User: A helical glutamate on Tai4, a type VI secretion amidase immunity protein from Enterobacterales, is touched by both CDR1 and CDR3 of this nanobody.

Target: MKIRLLILMLLITSQSWGRQQTPREQAKQMAEAACLFQYEVINSRFTLGFPEEKAIQTSTIILTNYLEKNKKIAGDKFLSSIQRNIISQLRELEVNKEAVQQLKSPPLDFKDKFLSSCNGMKTEQLEAMHVFD

Starting nanobody: EVQLVESGGGVVQPGRSLRLSCAASGSKFSYFALHWVRQAPGKGLEWIGNIHPFFEPIYNPSLKSLVTISRDDSTNTLYLQMNSLRAEDTAIYYCARSFFFRSRFDYWGKGTLVTVSS

The two are predicted to dock like this:
């Protein structure tokens, strides 16, 4: 079998695997990405003890890699929005000593509970935006 | 639509205990931070504490020994247990919700009145 034919067959099969996502599915995936970013910044800042700028920088790399694996590119407006939101949130969180203390030694299931609750919250907000179909 | 409804208020003697409830409809409590806030007659709002789905409750330090916050996700209900009630605990008690780690609330209940009186 010629190498050109094998390459063509691989390209055909890879192109036919996915269907186009609906707008709702796209919104949920971006919400999951935002929730992952929020978790990674909080974990980096308070559990691992990084300075704020480094926590955001390293978590942005993690977010970008996640989006690339899902064949998406984070636009500048999306990145700016979630970064501004987390900076504001960190400032409120830092003055809550009891919350910070719990984040230094979080429960073993903290990541799973945080992501599950965050994804549920964002899904609920997306559904509420569709008062009329 | 999201609705928060407090209940369990009333007249109670000093030294007694009281448990307030907050029932939600239109939203799952497990997706948000939940707060208790009170307002005594002629005073401003006083934050009592909150609970996140992934943490132990967090309390106003001045009230920590007097109150316990809990939640029951299966009934979508938030609770406030108050012990050794004093006259200064007379207030309208509100439940409220926020996004995680925020102190700005997007929904409030109408409140339930607690009167601590001989």
């Amino acid at each position: 079998m010629k190498i050109r034919l094998l390459i063509l067959m691989l390209l055909i099969t890879s192109q036919s695997w996915g269907r186009q996502q609906t707008p709702r599915e796209q919104a949920k995936q971006m919400a999951e990405a935002a929730c992952l970013f929020q978790y990674e910044v909080i974990n980096s800042r308070f559990t691992l003890g990084f300075p704020e700028e480094k926590a955001i920088q390293t978590s942005t790399i993690i977010l970008t890699n996640y989006l690339e694996k899902n064949k998406k590119i984070a636009g500048d407006k999306f990145l700016s929005s979630i970064q501004r939101n987390i900076i504001s949130q960190l400032r409120e969180l830092e003055v809550n000593k009891e919350a910070v203390q719990q984040l230094k030694s979080p429960p073993l299931d903290f990541k799973d509970k945080f992501l599950s609750s965050c994804n549920g919250m964002k899904t609920e907000q997306l559904e509420a935006m569709h008062v009329f179909d | 639509e999201v609705q928060l409804v407090e209940s369990g208020g009333g007249v109670v003697q000093p030294g007694r205990s009281l448990r307030l409830s907050c029932a939600a409809s239109g939203s799952k409590f497990s997706y948000f931070a939940l707060h208790w806030v009170r307002q005594a007659p002629g005073k401003g709002l006083e934050w009592i504490g909150n609970i996140h789905p992934f943490f132990e409750p967090i309390y106003n330090p001045s009230l920590k020994s007097l109150v316990t916050i809990s939640r029951d996700d299966s009934t979508n209900t938030l609770y406030l247990q108050m012990n050794s009630l004093r006259a200064e605990d007379t207030a309208i008690y509100y439940c409220a919700r926020s996004f995680f780690f925020r102190s700005r609330f997007d929904y409030w209940g109408k409140g339930t009145l607690v009167t601590v009186s001989s």

How should I read its variants?

Reply: That glutamate is E124, numbering each chain sequentially rather than by an antibody scheme. All structures and binding changes here are computed, not measured. Each variant is built on and compared with the reference, the best design so far.

User: Binder S27 hydrogen-bonds to target E124, and F54 rests against target F110 and F114. What does S27->F/F54->Y do?

Reply: Predicted binding is far weaker, with no reliable pose. Losing serine's hydroxyl or adding one beside the target's rings could be responsible, but the mutations are not separated.

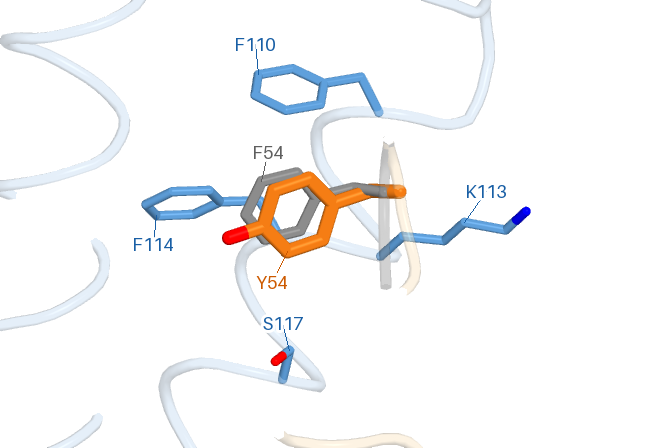
F54->Y near target F110 and F114, with the old side chain gray, the new orange and target residues blue. Dashes in these pictures mark polar contacts in a single prediction; the description keeps to bonds found in a majority of the models.

User: And F55->G, where CDR2 touches target A99, Q102, L103 and F110?

Reply: It comes out far behind in the prediction and cannot be placed confidently. Glycine probably leaves a gap and loosens the loop.

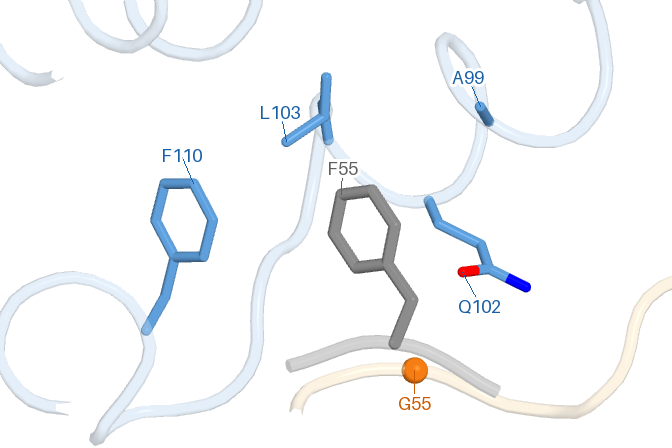
F55->G beside target A99, Q102, L103 and F110.

User: Y31 in CDR1 lies against target S117, G120, M121 and E124. What about Y31->H?

Reply: Predicted binding is stronger, and this becomes the reference. Histidine keeps the G120 and M121 contacts and hydrogen-bonds to E124. Its smaller ring probably puts a donor within the carboxylate's reach.

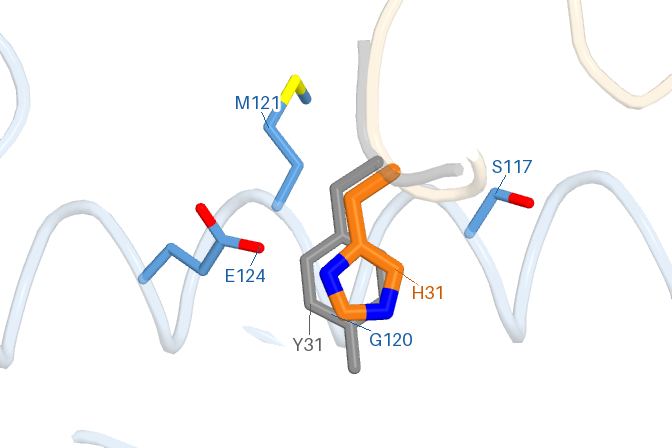
Y31->H beside target S117, G120, M121 and E124.

User: R97 in CDR3 forms a salt bridge with target E124. How does R97->A fare?

Reply: It is predicted to destabilize the complex greatly. Alanine makes no lasting contact, binder K28 loses its backbone bond to E124, and binder F32 leaves target M121 and E124. Arginine may help seat CDR1.

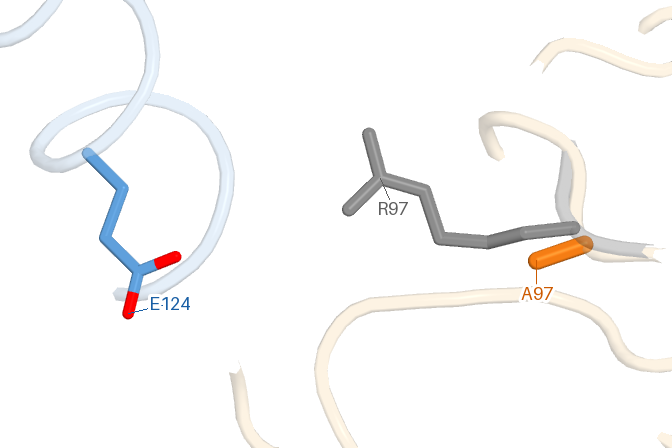
R97->A with target E124.

User: What about I58->V, where CDR2 meets target E98 and A99?

Reply: Predicted binding is much weaker, and the pose is uncertain. Isoleucine's extra carbon may be needed for reach, though no contacts are available to confirm that.

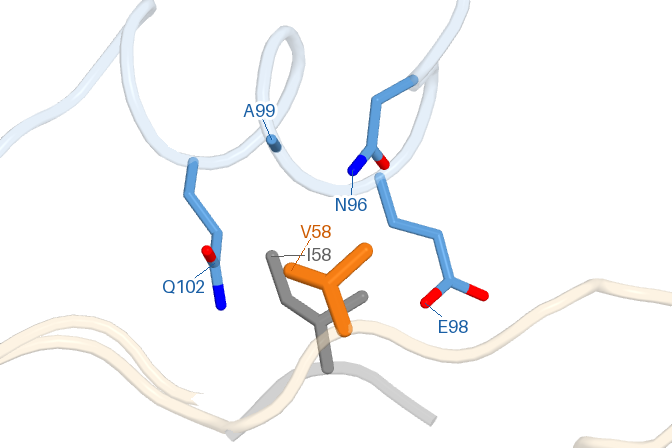
I58->V near target N96, E98 and A99.

User: Suppose R97->L replaces the arginine paired with target E124?

Reply: This falls far behind in the prediction. Leucine finds no steady partner, and the same K28 and F32 contacts vanish as with alanine. Bulk apparently cannot replace the long, charged side chain.

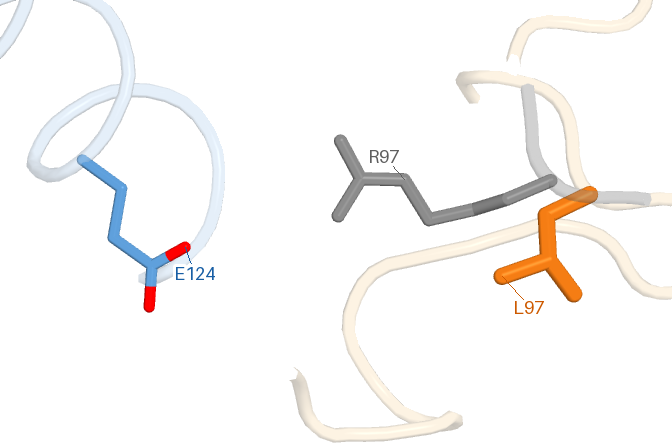
R97->L with target E124.

User: Binder K28 bonds to target E124 through its backbone, while R102 in CDR3 engages target N85, S88, Q89 and E92. What does K28->S/R102->T do?

Reply: It is predicted to weaken binding greatly. S28 loses steady contact, T102 only grazes E92, and binder H31, F100 and S103 lose hydrogen bonds. Removing arginine's salt bridge and polar network is a plausible cause, but neither mutation is isolated.

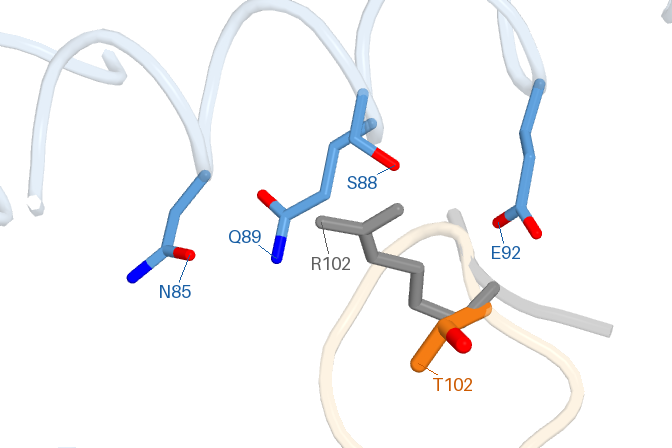
R102->T beside target N85, S88, Q89 and E92.

User: In CDR3, F99 rests on target M121 and Q125, and S103 hydrogen-bonds to target E92. And F99->W/S103->G?

Reply: Predicted binding is weaker. Tryptophan keeps those contacts and adds target I3, while glycine holds E92 by its backbone alone. The missing hydroxyl may outweigh the added packing, although either mutation could be responsible.

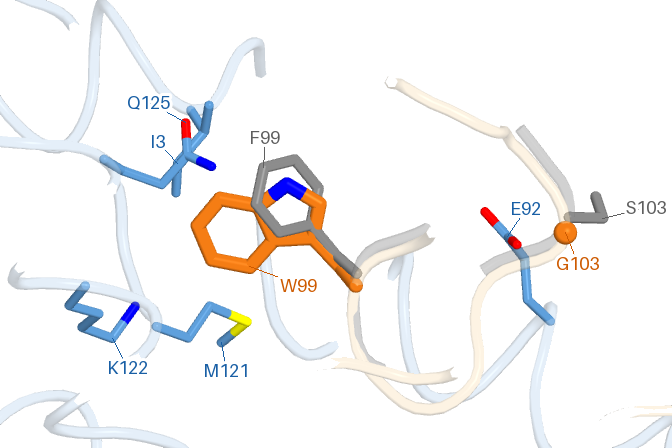
F99->W/S103->G with target I3, E92, M121 and Q125.

User: What does F54->W do against target F110 and F114?

Reply: The complex is predicted to be much less stable. Tryptophan adds target S117, and some contacts appear elsewhere, but binder H31, F100 and F101 lose contacts with target M121, Q89 and F114, respectively. The larger ring probably shifts neighboring loops.

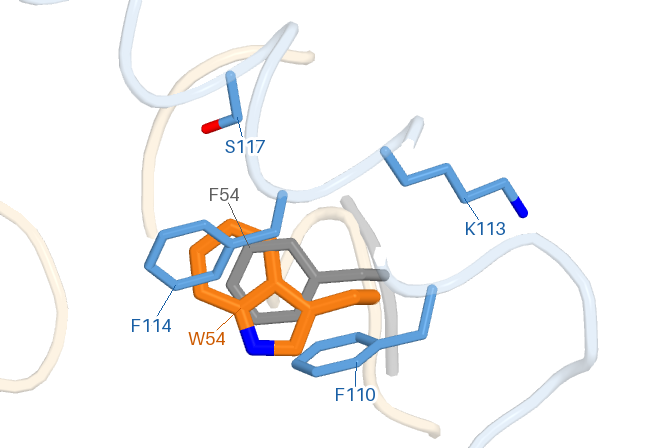
F54->W beside target F110, K113, F114 and S117.

User: And I58->D, at the contact with target E98 and A99?

Reply: It comes out far behind in the prediction, without a dependable pose. Aspartate plausibly sacrifices hydrophobic packing and repels E98.

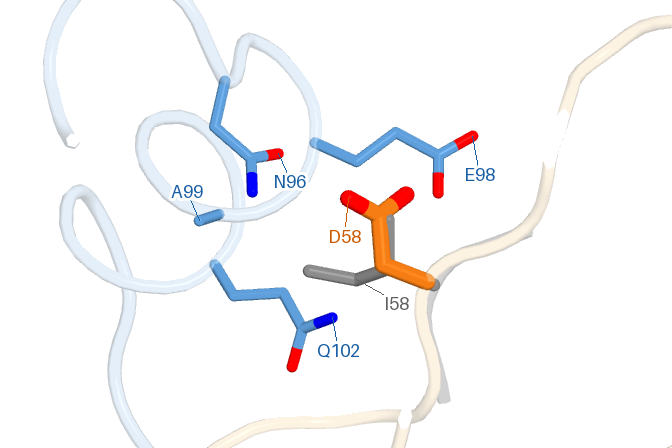
I58->D, laid onto the reference pose, near target N96, E98 and A99.

User: Binder F55 covers target A99, Q102, L103 and F110. F100 in CDR3 touches target S117 and C118, with its backbone bonded to Q89. What about F55->M/F100->N?

Reply: The pair is predicted to strengthen binding, and both enter the reference. Methionine retains A99 and Q102, while asparagine keeps the Q89 bond and hydrogen-bonds to S117. Binder F54 gains target K113 and S117, and H31 replaces binder S30 as a backbone partner of S117. An amide may suit that serine better than a ring does, but neither mutation can be credited alone.

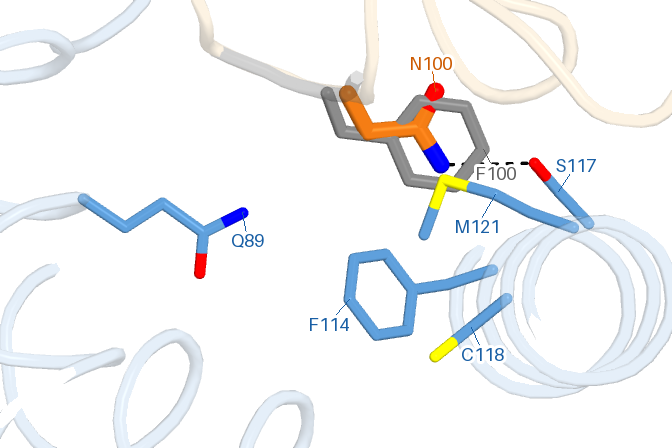
F100->N among target Q89, F114, S117 and C118.

User: Binder R102 hydrogen-bonds to target N85 and S88, lies along Q89 and pairs with E92. How does R102->Q fare?

Reply: Predicted binding is weaker. Glutamine only brushes Q89 and E92, and binder N100 and F101 lose their Q89 contacts. Polarity alone seems insufficient without arginine's length and charge.

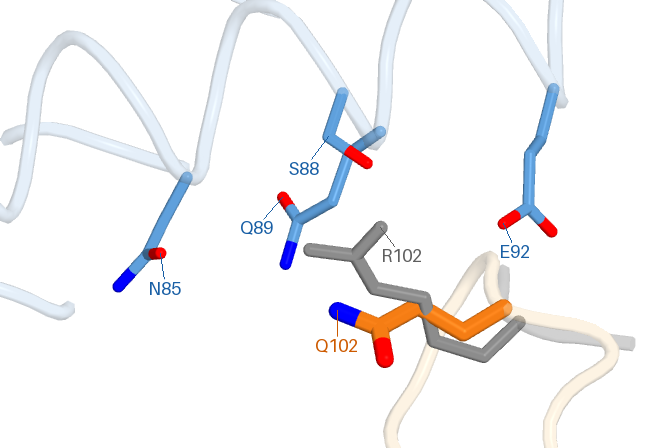
R102->Q beside target N85, S88, Q89 and E92.

User: Binder H31 touches target G120 and M121 and bonds to S117 and E124. What follows from H31->E?

Reply: It is predicted to destabilize the complex severely. Glutamate keeps only the backbone bond to S117, and binder S27, K28 and F32 also lose E124. Repulsion between the carboxylates probably pushes CDR1 away.

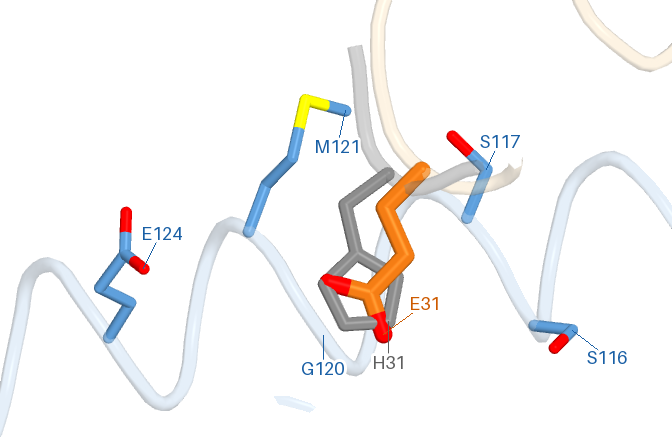
H31->E beside target S117, G120, M121 and E124.

User: G26 in CDR1 scarcely reaches target E124. And G26->R?

Reply: Predicted binding is about the same, so the reference stays. Arginine also just skims E124, suggesting that this position is too peripheral for its charge to matter.

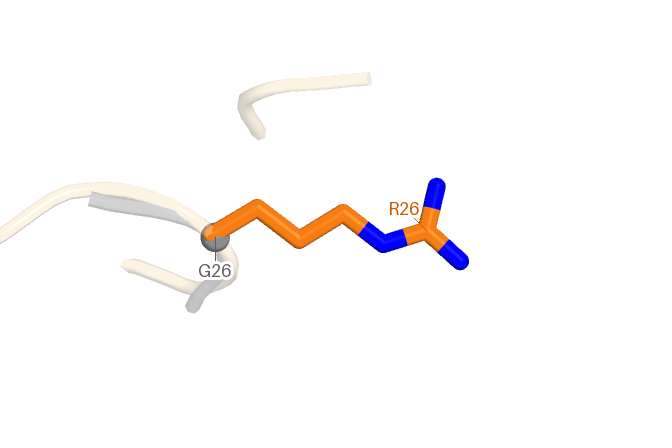
G26->R, with no target residue close enough to draw.

User: Binder I58 now contacts target N96, E98 and A99. What about I58->N?

Reply: It lands far behind in the prediction, with no trustworthy pose. Since neutral asparagine and valine also fall short, isoleucine's shape and hydrophobicity probably matter beyond simply avoiding negative charge.

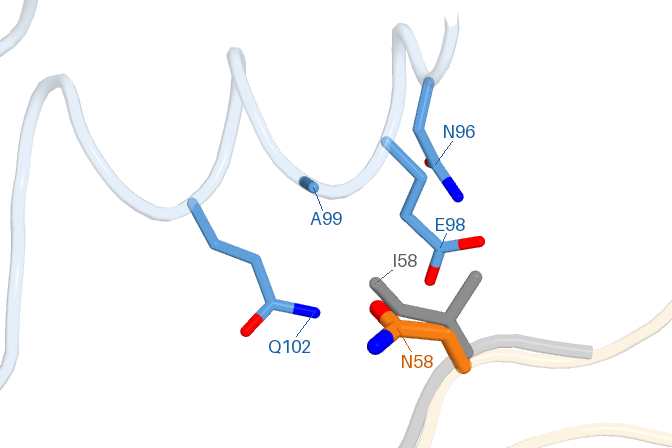
I58->N, laid onto the reference pose, near target N96, E98 and A99.

User: F32 in CDR1 sits against target M121 and E124. What does F32->Y do?

Reply: It comes out ahead in the prediction and becomes the reference. Tyrosine preserves the packing and hydrogen-bonds to target E124 and Q125, while binder H31 gives up its E124 bond. The hydroxyl probably satisfies polar partners at the ring's edge.

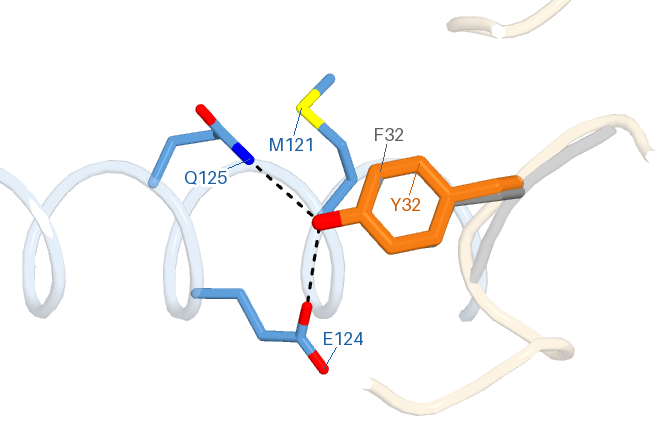
F32->Y beside target M121, E124 and Q125.

User: Binder H31 contacts target S117, G120, M121 and E124, and F54 meets target F110, K113, F114 and S117. And H31->S/F54->V?

Reply: Predicted binding is far weaker, and no convincing pose emerges. Both mutations replace rings with small side chains, probably reducing packing, but their individual effects are unknown.

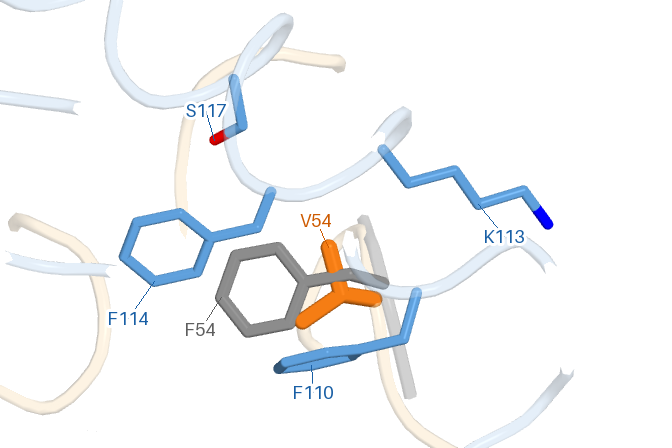
F54->V beside target F110, K113, F114 and S117.

User: With Y32 present, what does H31->Y do at target S117, G120, M121 and E124?

Reply: It comes out about level in the prediction, so H31 stays. Tyrosine makes the same contacts, and binder F99 gains target I3. Histidine's earlier advantage may have depended on its E124 bond, which is absent once Y32 is present.

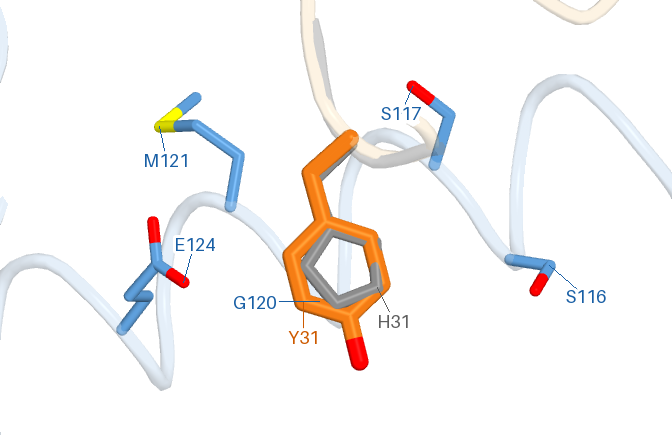
H31->Y beside target S117, G120, M121 and E124.

User: Which design is best overall?

Reply: The one carrying Y31->H/F32->Y/F55->M/F100->N, with a confidently modelled interface and far stronger predicted binding than the start.

Its sequence: EVQLVESGGGVVQPGRSLRLSCAASGSKFSHYALHWVRQAPGKGLEWIGNIHPFMEPIYNPSLKSLVTISRDDSTNTLYLQMNSLRAEDTAIYYCARSFNFRSRFDYWGKGTLVTVSS

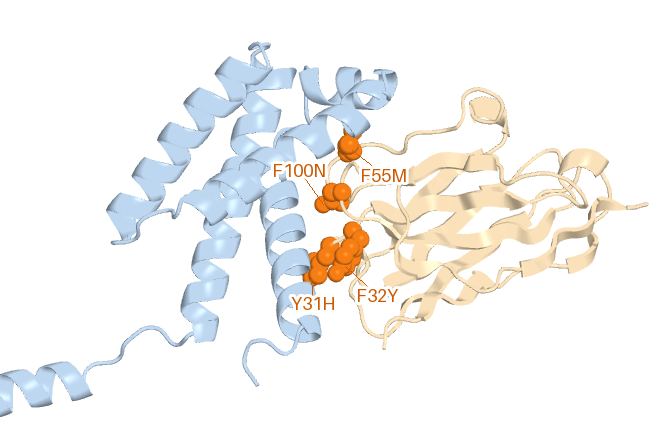
The whole final complex, with the target pale blue, the binder pale orange and side chains that differ from the start as orange spheres.

User: What does this target want from a binder?

Reply: The predictions favor rings and hydrogen-bond donors around target M121 and E124: tyrosine at binder position 32, with histidine or tyrosine at 31. They also prefer arginine at 97, although its salt bridge is not among the final modelled contacts.

In CDR2, they favor closely fitted hydrophobic side chains: phenylalanine at 54 against target F110 and F114, and isoleucine at 58. Methionine at 55 is supported together with asparagine at 100. In CDR3, they favor arginine at 102, spanning target N85 to E92, with F99, F101 and S103 retained, though none of those is varied alone.

They disfavor acidic residues facing target E124 or E98, glycine at 55, tryptophan at 54, and shorter side chains at 58, 97 or 102.